# A helical minibinder on an Ekhidna outer membrane beta-barrel protein

The starting design is an 85-residue minibinder that lays two helices against an outer membrane beta-barrel protein from Ekhidna sp.

Target sequence: MKKFTILSVFAALLLVGTTANAQEQGDMSINAGVGIATGAFGGDESTTGFGGGFEYVFMDAMSGTVEYYSYTKDSFTASAIGIDYKYYFMTDAFKVFGKAGLTMLGGDVDSTMGLNLGLGGVYGISDQFGIGAGLDYNLAKPDGAEDPFGLIIKFGVSYSF

Starting binder: MTKEEIEEAQKELDEMEKMLKIMMDIAKKLKKIVEKIPEDEGDEELREFKMHLMRFVLGMELIVEMLFEAVEIEREILKEEKEKL

Predicted structure:
Amino acid sequence: MKKFTILSVFAALLLVGTTANAQEQGDMSINAGVGIATGAFGGDESTTGFGGGFEYVFMDAMSGTVEYYSYTKDSFTASAIGIDYKYYFMTDAFKVFGKAGLTMLGGDVDSTMGLNLGLGGVYGISDQFGIGAGLDYNLAKPDGAEDPFGLIIKFGVSYSF
Amino acid sequence: MTKEEIEEAQKELDEMEKMLKIMMDIAKKLKKIVEKIPEDEGDEELREFKMHLMRFVLGMELIVEMLFEAVEIEREILKEEKEKL
Repeated sequence: MKKFTILSVFAALLLVGTTANAQEQGDMSINAGVGIATGAFGGDESTTGFGGGFEYVFMDAMSGTVEYYSYTKDSFTASAIGIDYKYYFMTDAFKVFGKAGLTMLGGDVDSTMGLNLGLGGVYGISDQFGIGAGLDYNLAKPDGAEDPFGLIIKFGVSYSF
Repeated sequence: MTKEEIEEAQKELDEMEKMLKIMMDIAKKLKKIVEKIPEDEGDEELREFKMHLMRFVLGMELIVEMLFEAVEIEREILKEEKEKL
């Protein structure tokens, strides 16, 4: 249910972006990766997740993304879907970015929404393929949890259209 | 959609709007901080860094404004769905 709402908002965001900036359409890409979440289920143990997303450059060096990651520990799953704004401070073969947005948590954890902040880099293997790494700090805190979702280390690959 | 599903989605949109207001407030505060970074003609690296930080913040304001509009579009869709019940 909550995943559907945030996906619907992202779809509407694309509609707003294309109607306002149709002549300035930028690059689109998809990505897939792994995340190591240090606070996904509380406690001191990290949790590995897998996911991917879609990115649309709406202005030079500026993009919007939607990403979905699923983190699993002991058969317990936390889903994370978010919309992030990314800004690329460097855009040559080695790209460096910062990001800010919001994440909706769900799955086996109580549904909650929080802000997400992050930074990272992407190294272009070619014009279409890149490998990336980054750090997110996620402030979403499920009801009953002592700490927010917290620090997430991400690694991934990307394909640009 | 059921009435209960529509009302739950409306609450989620309200929560998103609240988060967007916080993001906008942060962006405006960051803009003031970045504006205070001194511009010295002899320090091109600092000027370029300041330029990138300002672009980051202005782009954040832009996408938050676009997200406010997207939330409103979804709110109208849900309102129309609710009226069909």

Binder helix 1 meets the target's N-terminal helix and the strands around L102 and M113. Helix 2 runs from target Y87 and D60, across Y85 and F58, to that same N-terminal helix. All structures and binding effects here come from computation, not measurement. Each step edits the incumbent, the best design so far.

## Helix 2 and the target's aromatic strands

Step 1 is E15A+F56Y+I63L. Binder E15 grazes target M113, F56 lies against target Y85, Y87 and F89, and I63 meets target L13, F58 and Y85. The prediction flags this trio as probably looser than the incumbent. No reliable pose emerges, so the cause stays open.

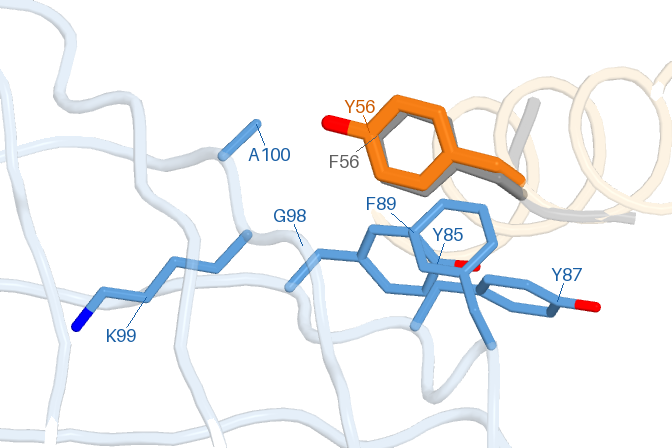
F56Y near target Y85, Y87 and F89, with the old side chain gray, the new one orange and target residues blue. In every panel, a dashed line is a polar contact in that particular model; the discussion ignores those that don't recur across predictions.

Step 2 is M23Q+H52Y+A70V. Binder M23 rests on target G101 and L115, H52 hydrogen-bonds to target Y87, and A70 sits against target A12 and L13. This variant should bind far less tightly than the incumbent. Its placement is uncertain, though valine might crowd a spot that fits alanine.

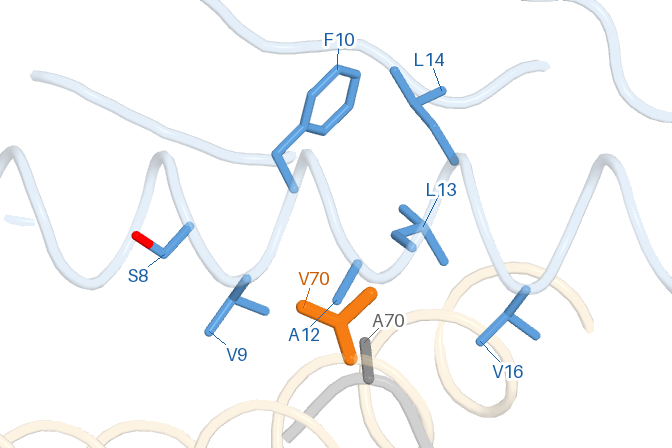
A70V overlaid on the earlier pose, near target V9, A12 and L13.

Step 3 is F56L+G59W+E74Q. Binder F56 covers the target's aromatic patch, G59 skims target F58, M62 and Y85, and E74 touches target S8 and V9. With these edits, predicted binding weakens sharply. No trustworthy pose results; tryptophan may need room that glycine's position lacks.

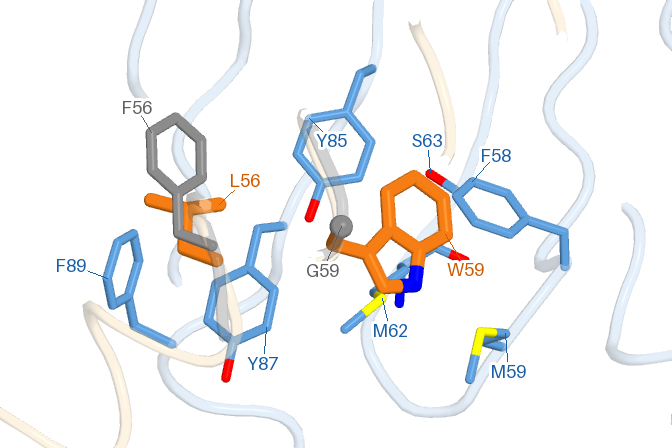
G59W and F56L overlaid on the earlier pose, near target F58, M62, Y85 and Y87.

Step 4 is I33E+I63F+E74Q. Binder I33 has no lasting target contact, I63 sits among target L13, F58 and Y85, and E74 lies on target S8 and V9. The set is flagged as probably much tighter, and becomes the incumbent. F63 keeps isoleucine's partners and adds target G64, I83 and D84, while Q74 gains a hydrogen bond to the target's S8 backbone. E33 stays off the interface. A flat ring plausibly covers the strands better, but the edits cannot be credited separately.

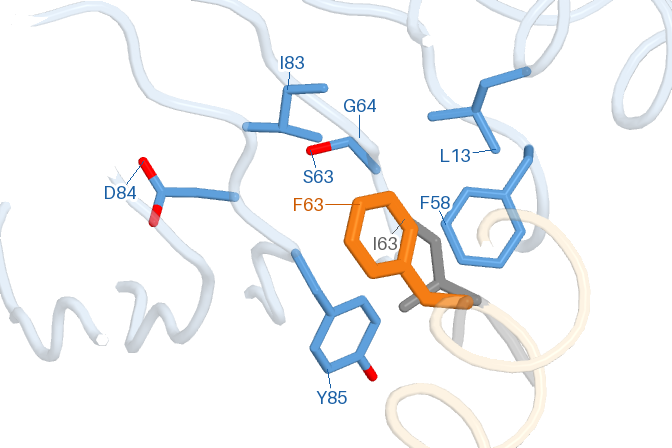
I63F among target L13, F58, G64, I83, D84 and Y85.

Step 5 is A9L+M16R+F56L. Binder A9 brushes target T5, M16 contacts target V9 and M113, and F56 leans on target Y85 and Y87. This variant should bind much more weakly. There is no dependable pose, but arginine's charge seems ill suited to methionine's greasy surroundings.

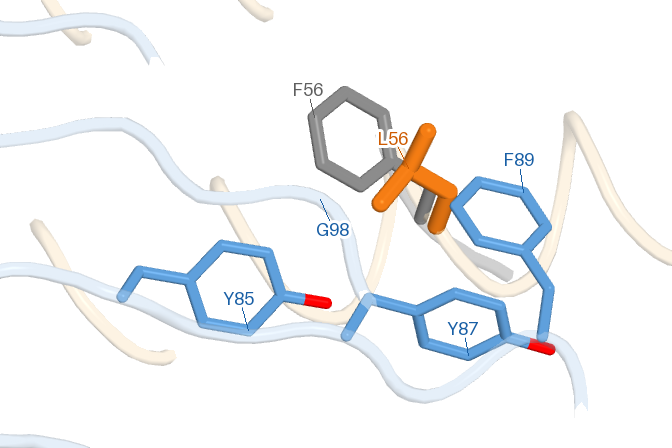
F56L overlaid on the earlier pose, near target Y85, Y87 and F89.

Step 6 is R55L+L62F+F63M. Binder R55 forms a salt bridge with target D60 and hydrogen-bonds to its backbone and to target Y87. L62 touches target F58 and M59, and F63 spans the patch around F58. When these edits are applied, binding should fall steeply. The pose is unresolved, but leucine cannot supply arginine's polar bonds, a likely cost.

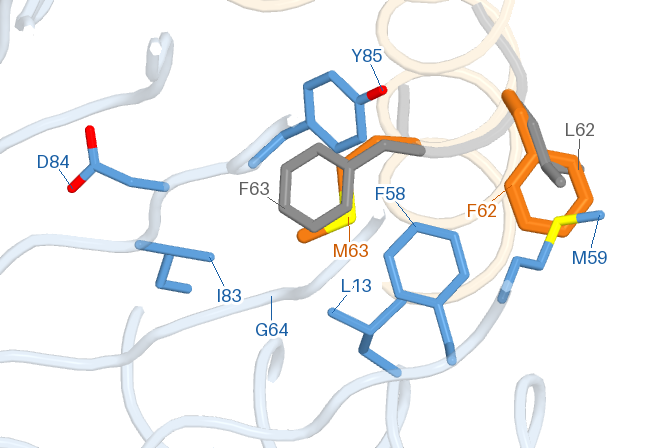
F63M and L62F near target F58, M59, I83 and Y85.

## Along both binder helices

Step 7 is E5R+A9R+L67Y. Binder E5 and A9 lightly touch target M1 and T5 respectively, and L67 nestles against target L13 and I83. The prediction marks this combination as probably looser. Neither arginine engages the target, and Y67 trades target L13 for L102. Binder M23 gains target A100, but binder E12 and L13 both release target T5, suggesting that helix 1 loosens at its start.

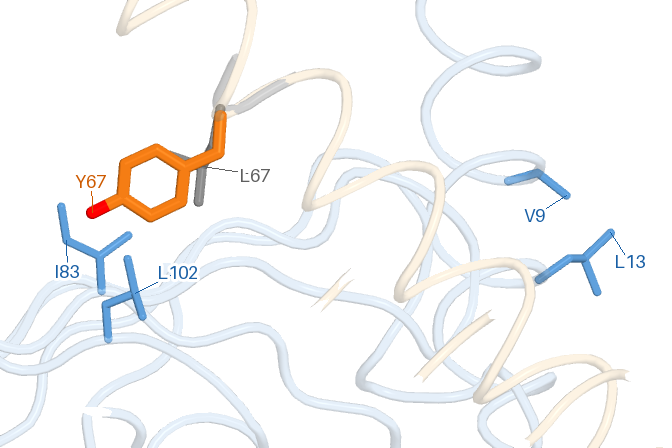
L67Y near target V9, L13, I83 and L102.

Step 8 is F56Y+L62V+F63A. Binder F56 contacts target Y85 and Y87, L62 meets target F58 and M59, and F63 reaches from target L13 to I83. This variant should hold the target far less tightly. Y56 keeps its contacts and adds target F89, while V62 loses target M59. A63 retains only target F58 and Y85, so the space left by the missing ring is the likeliest cost.

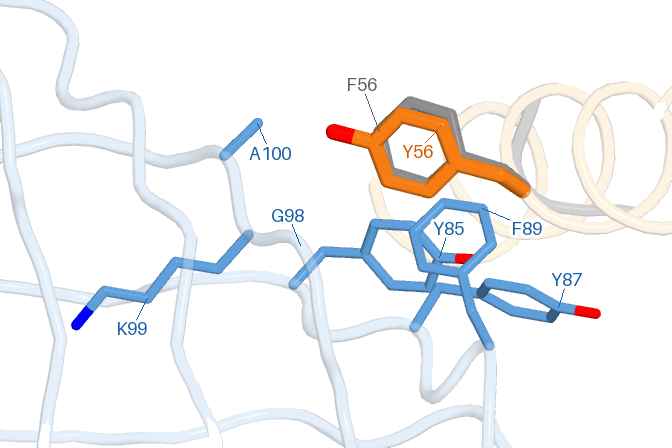
F56Y beside target Y85, Y87 and F89.

Step 9 is E8K+E15Y+L20R. Binder E8 has no persistent partner, E15 grazes target M113, and L20 rests on target L102. Once these edits are made, binding should weaken greatly. Y15 settles on target M113, but K8 and R20 find no steady partner. Binder M19 loses target M113, F63 loses target G64, and L67 loses target L13. The new side chains may disturb neighbouring packing.

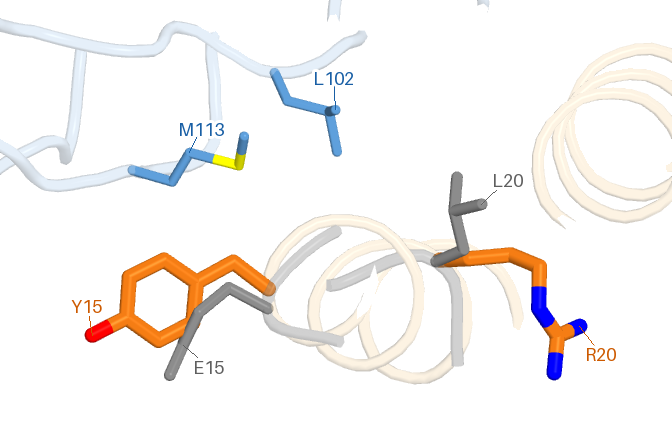
E15Y and L20R near target L102 and M113.

Step 10 is F56L+F63W+E69K. Binder F56 lies on target Y85 and Y87, F63 fills the patch beside target G64, and E69 touches target V16. These edits are flagged as probably weakening binding. L56 keeps its backbone hydrogen bond to target Y85 but shifts its packing to Y87 and F89, and K69 still meets target V16. W63 loses target L13 and G64, hinting that a larger ring fits less well.

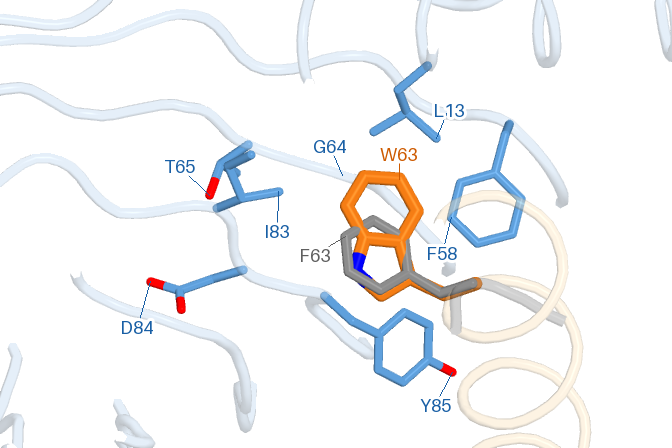
F63W near target L13, F58, G64, I83 and Y85.

Step 11 is H52I+F63M+A70Q. Binder H52 bonds to target Y87 and touches F89, F63 covers the strands around target Y85, and A70 abuts target A12 and L13. This variant should bind far more weakly. No convincing pose appears, though isoleucine cannot replace histidine's hydrogen bond and methionine lacks phenylalanine's flat face.

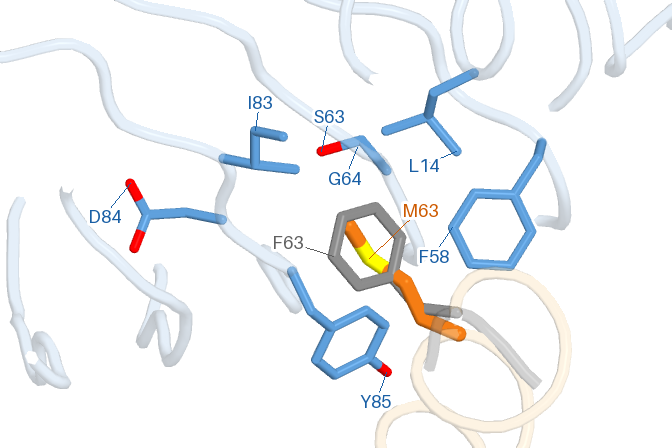
F63M near target F58, G64, I83 and Y85.

Step 12 is L20G+I26Y+L62T. Binder L20 contacts target L102, I26 skims target L115, and L62 lies on target F58 and M59. With these edits, binding should strengthen, and the variant becomes the incumbent. G20 and Y26 make no steady target contact, and T62 keeps only target F58. Binder M23 gains target A100 as M60 loses it, while binder L67 and V71 lose target I83 and V9. These contacts do not explain the gain.

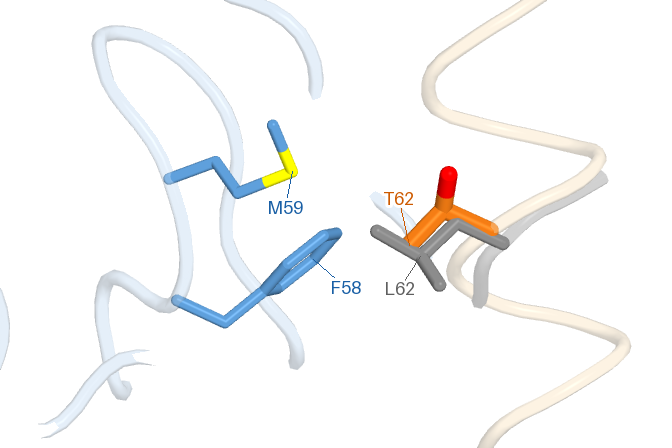
L62T beside target F58 and M59.

## The target's N-terminal helix and D60 loop

Step 13 is E12Q+L67W+A70W. Binder E12 hydrogen-bonds to target T5 and touches K2 and M104, L67 grazes target V9, L13 and L102, and A70 faces target A12 and L13. The prediction flags this set as probably much looser. The pose shifts, and Q12 only brushes target I6 and M113. W67 meets target L102, and W70 meets target V9 and L13. Their bulk may displace the binder, costing the bond to T5.

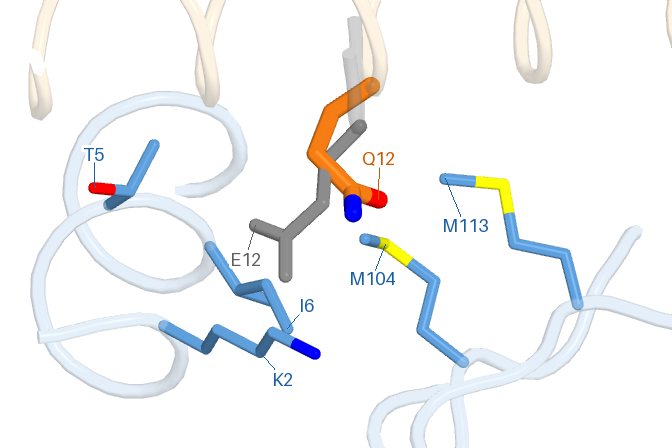
E12Q near target K2, T5, I6, M104 and M113.

Step 14 is R55K+L58D+Q74L. Binder R55 bonds to target D60 and Y87, L58 has no stable target contact, and Q74 bonds to the target's S8 backbone. This variant should bind much less tightly. K55 merely touches target Y87, D58 stays unengaged, and L74 keeps its packing without the hydrogen bond. Positive charge alone seems unable to replace arginine's branched array of donors.

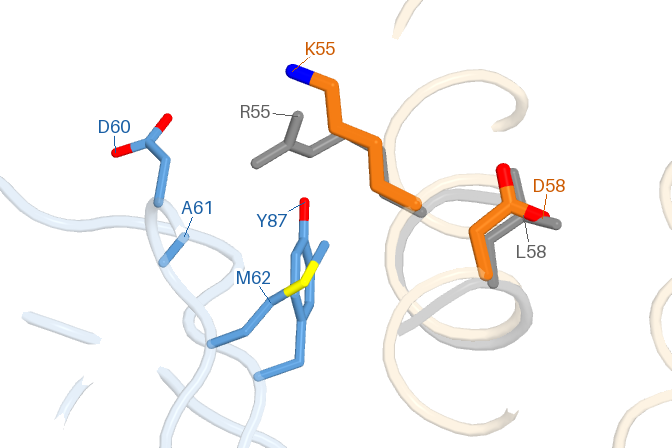
R55K and L58D near target D60, M62 and Y87.

Step 15 is E8D+E12Y+M16R. Binder E8 now forms a salt bridge with target K2, E12 bonds to target T5, and M16 nestles among target I6, V9, L102 and M113. When these edits are applied, binding should drop sharply. No firm pose is found; disrupting the polar pairs and placing a charge among hydrophobic residues could both contribute.

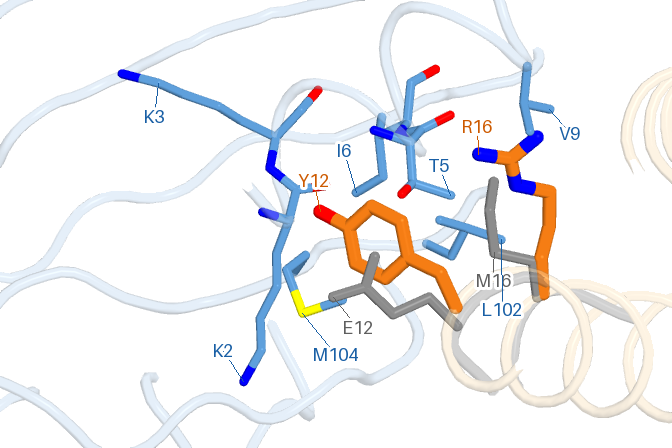
E12Y and M16R overlaid on the earlier pose, near target K2, T5, V9 and L102.

## The whole interface

The best design comes from step 12 and carries L20G+I26Y+I33E+L62T+I63F+E74Q. It is predicted to bind far better than the start, with a confidently modelled interface.

Final binder: MTKEEIEEAQKELDEMEKMGKIMMDYAKKLKKEVEKIPEDEGDEELREFKMHLMRFVLGMETFVEMLFEAVEIQREILKEEKEKL

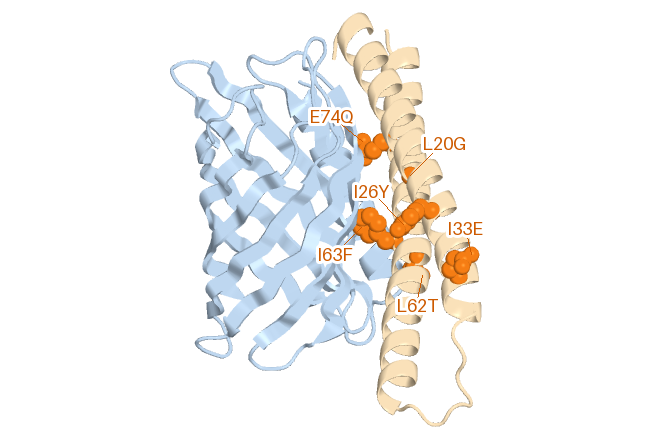
The final complex, with the target pale blue, the binder pale orange and side chains that differ from the start as orange spheres.

Because edits always come in groups, each position's preference is an inference. The predictions favor a hydrophobic centre: binder F63 over target F58, I83 and Y85, F56 against target Y85 and Y87, and methionines at binder 16, 19 and 23 along the strands around target L102 and L115. Binder 70 seems best kept small against the target helix.

Around that centre, they favor precise polar partners: binder R55 for target D60 and Y87, H52 for target Y87, E8 and E12 for target K2 and T5, and Q74 for the target's S8 backbone. They disfavor designs with bulk at binder 59, 67 or 70, arginine at 16 or 20, lysine or leucine at 55, or any of the tested alternatives to phenylalanine at 63.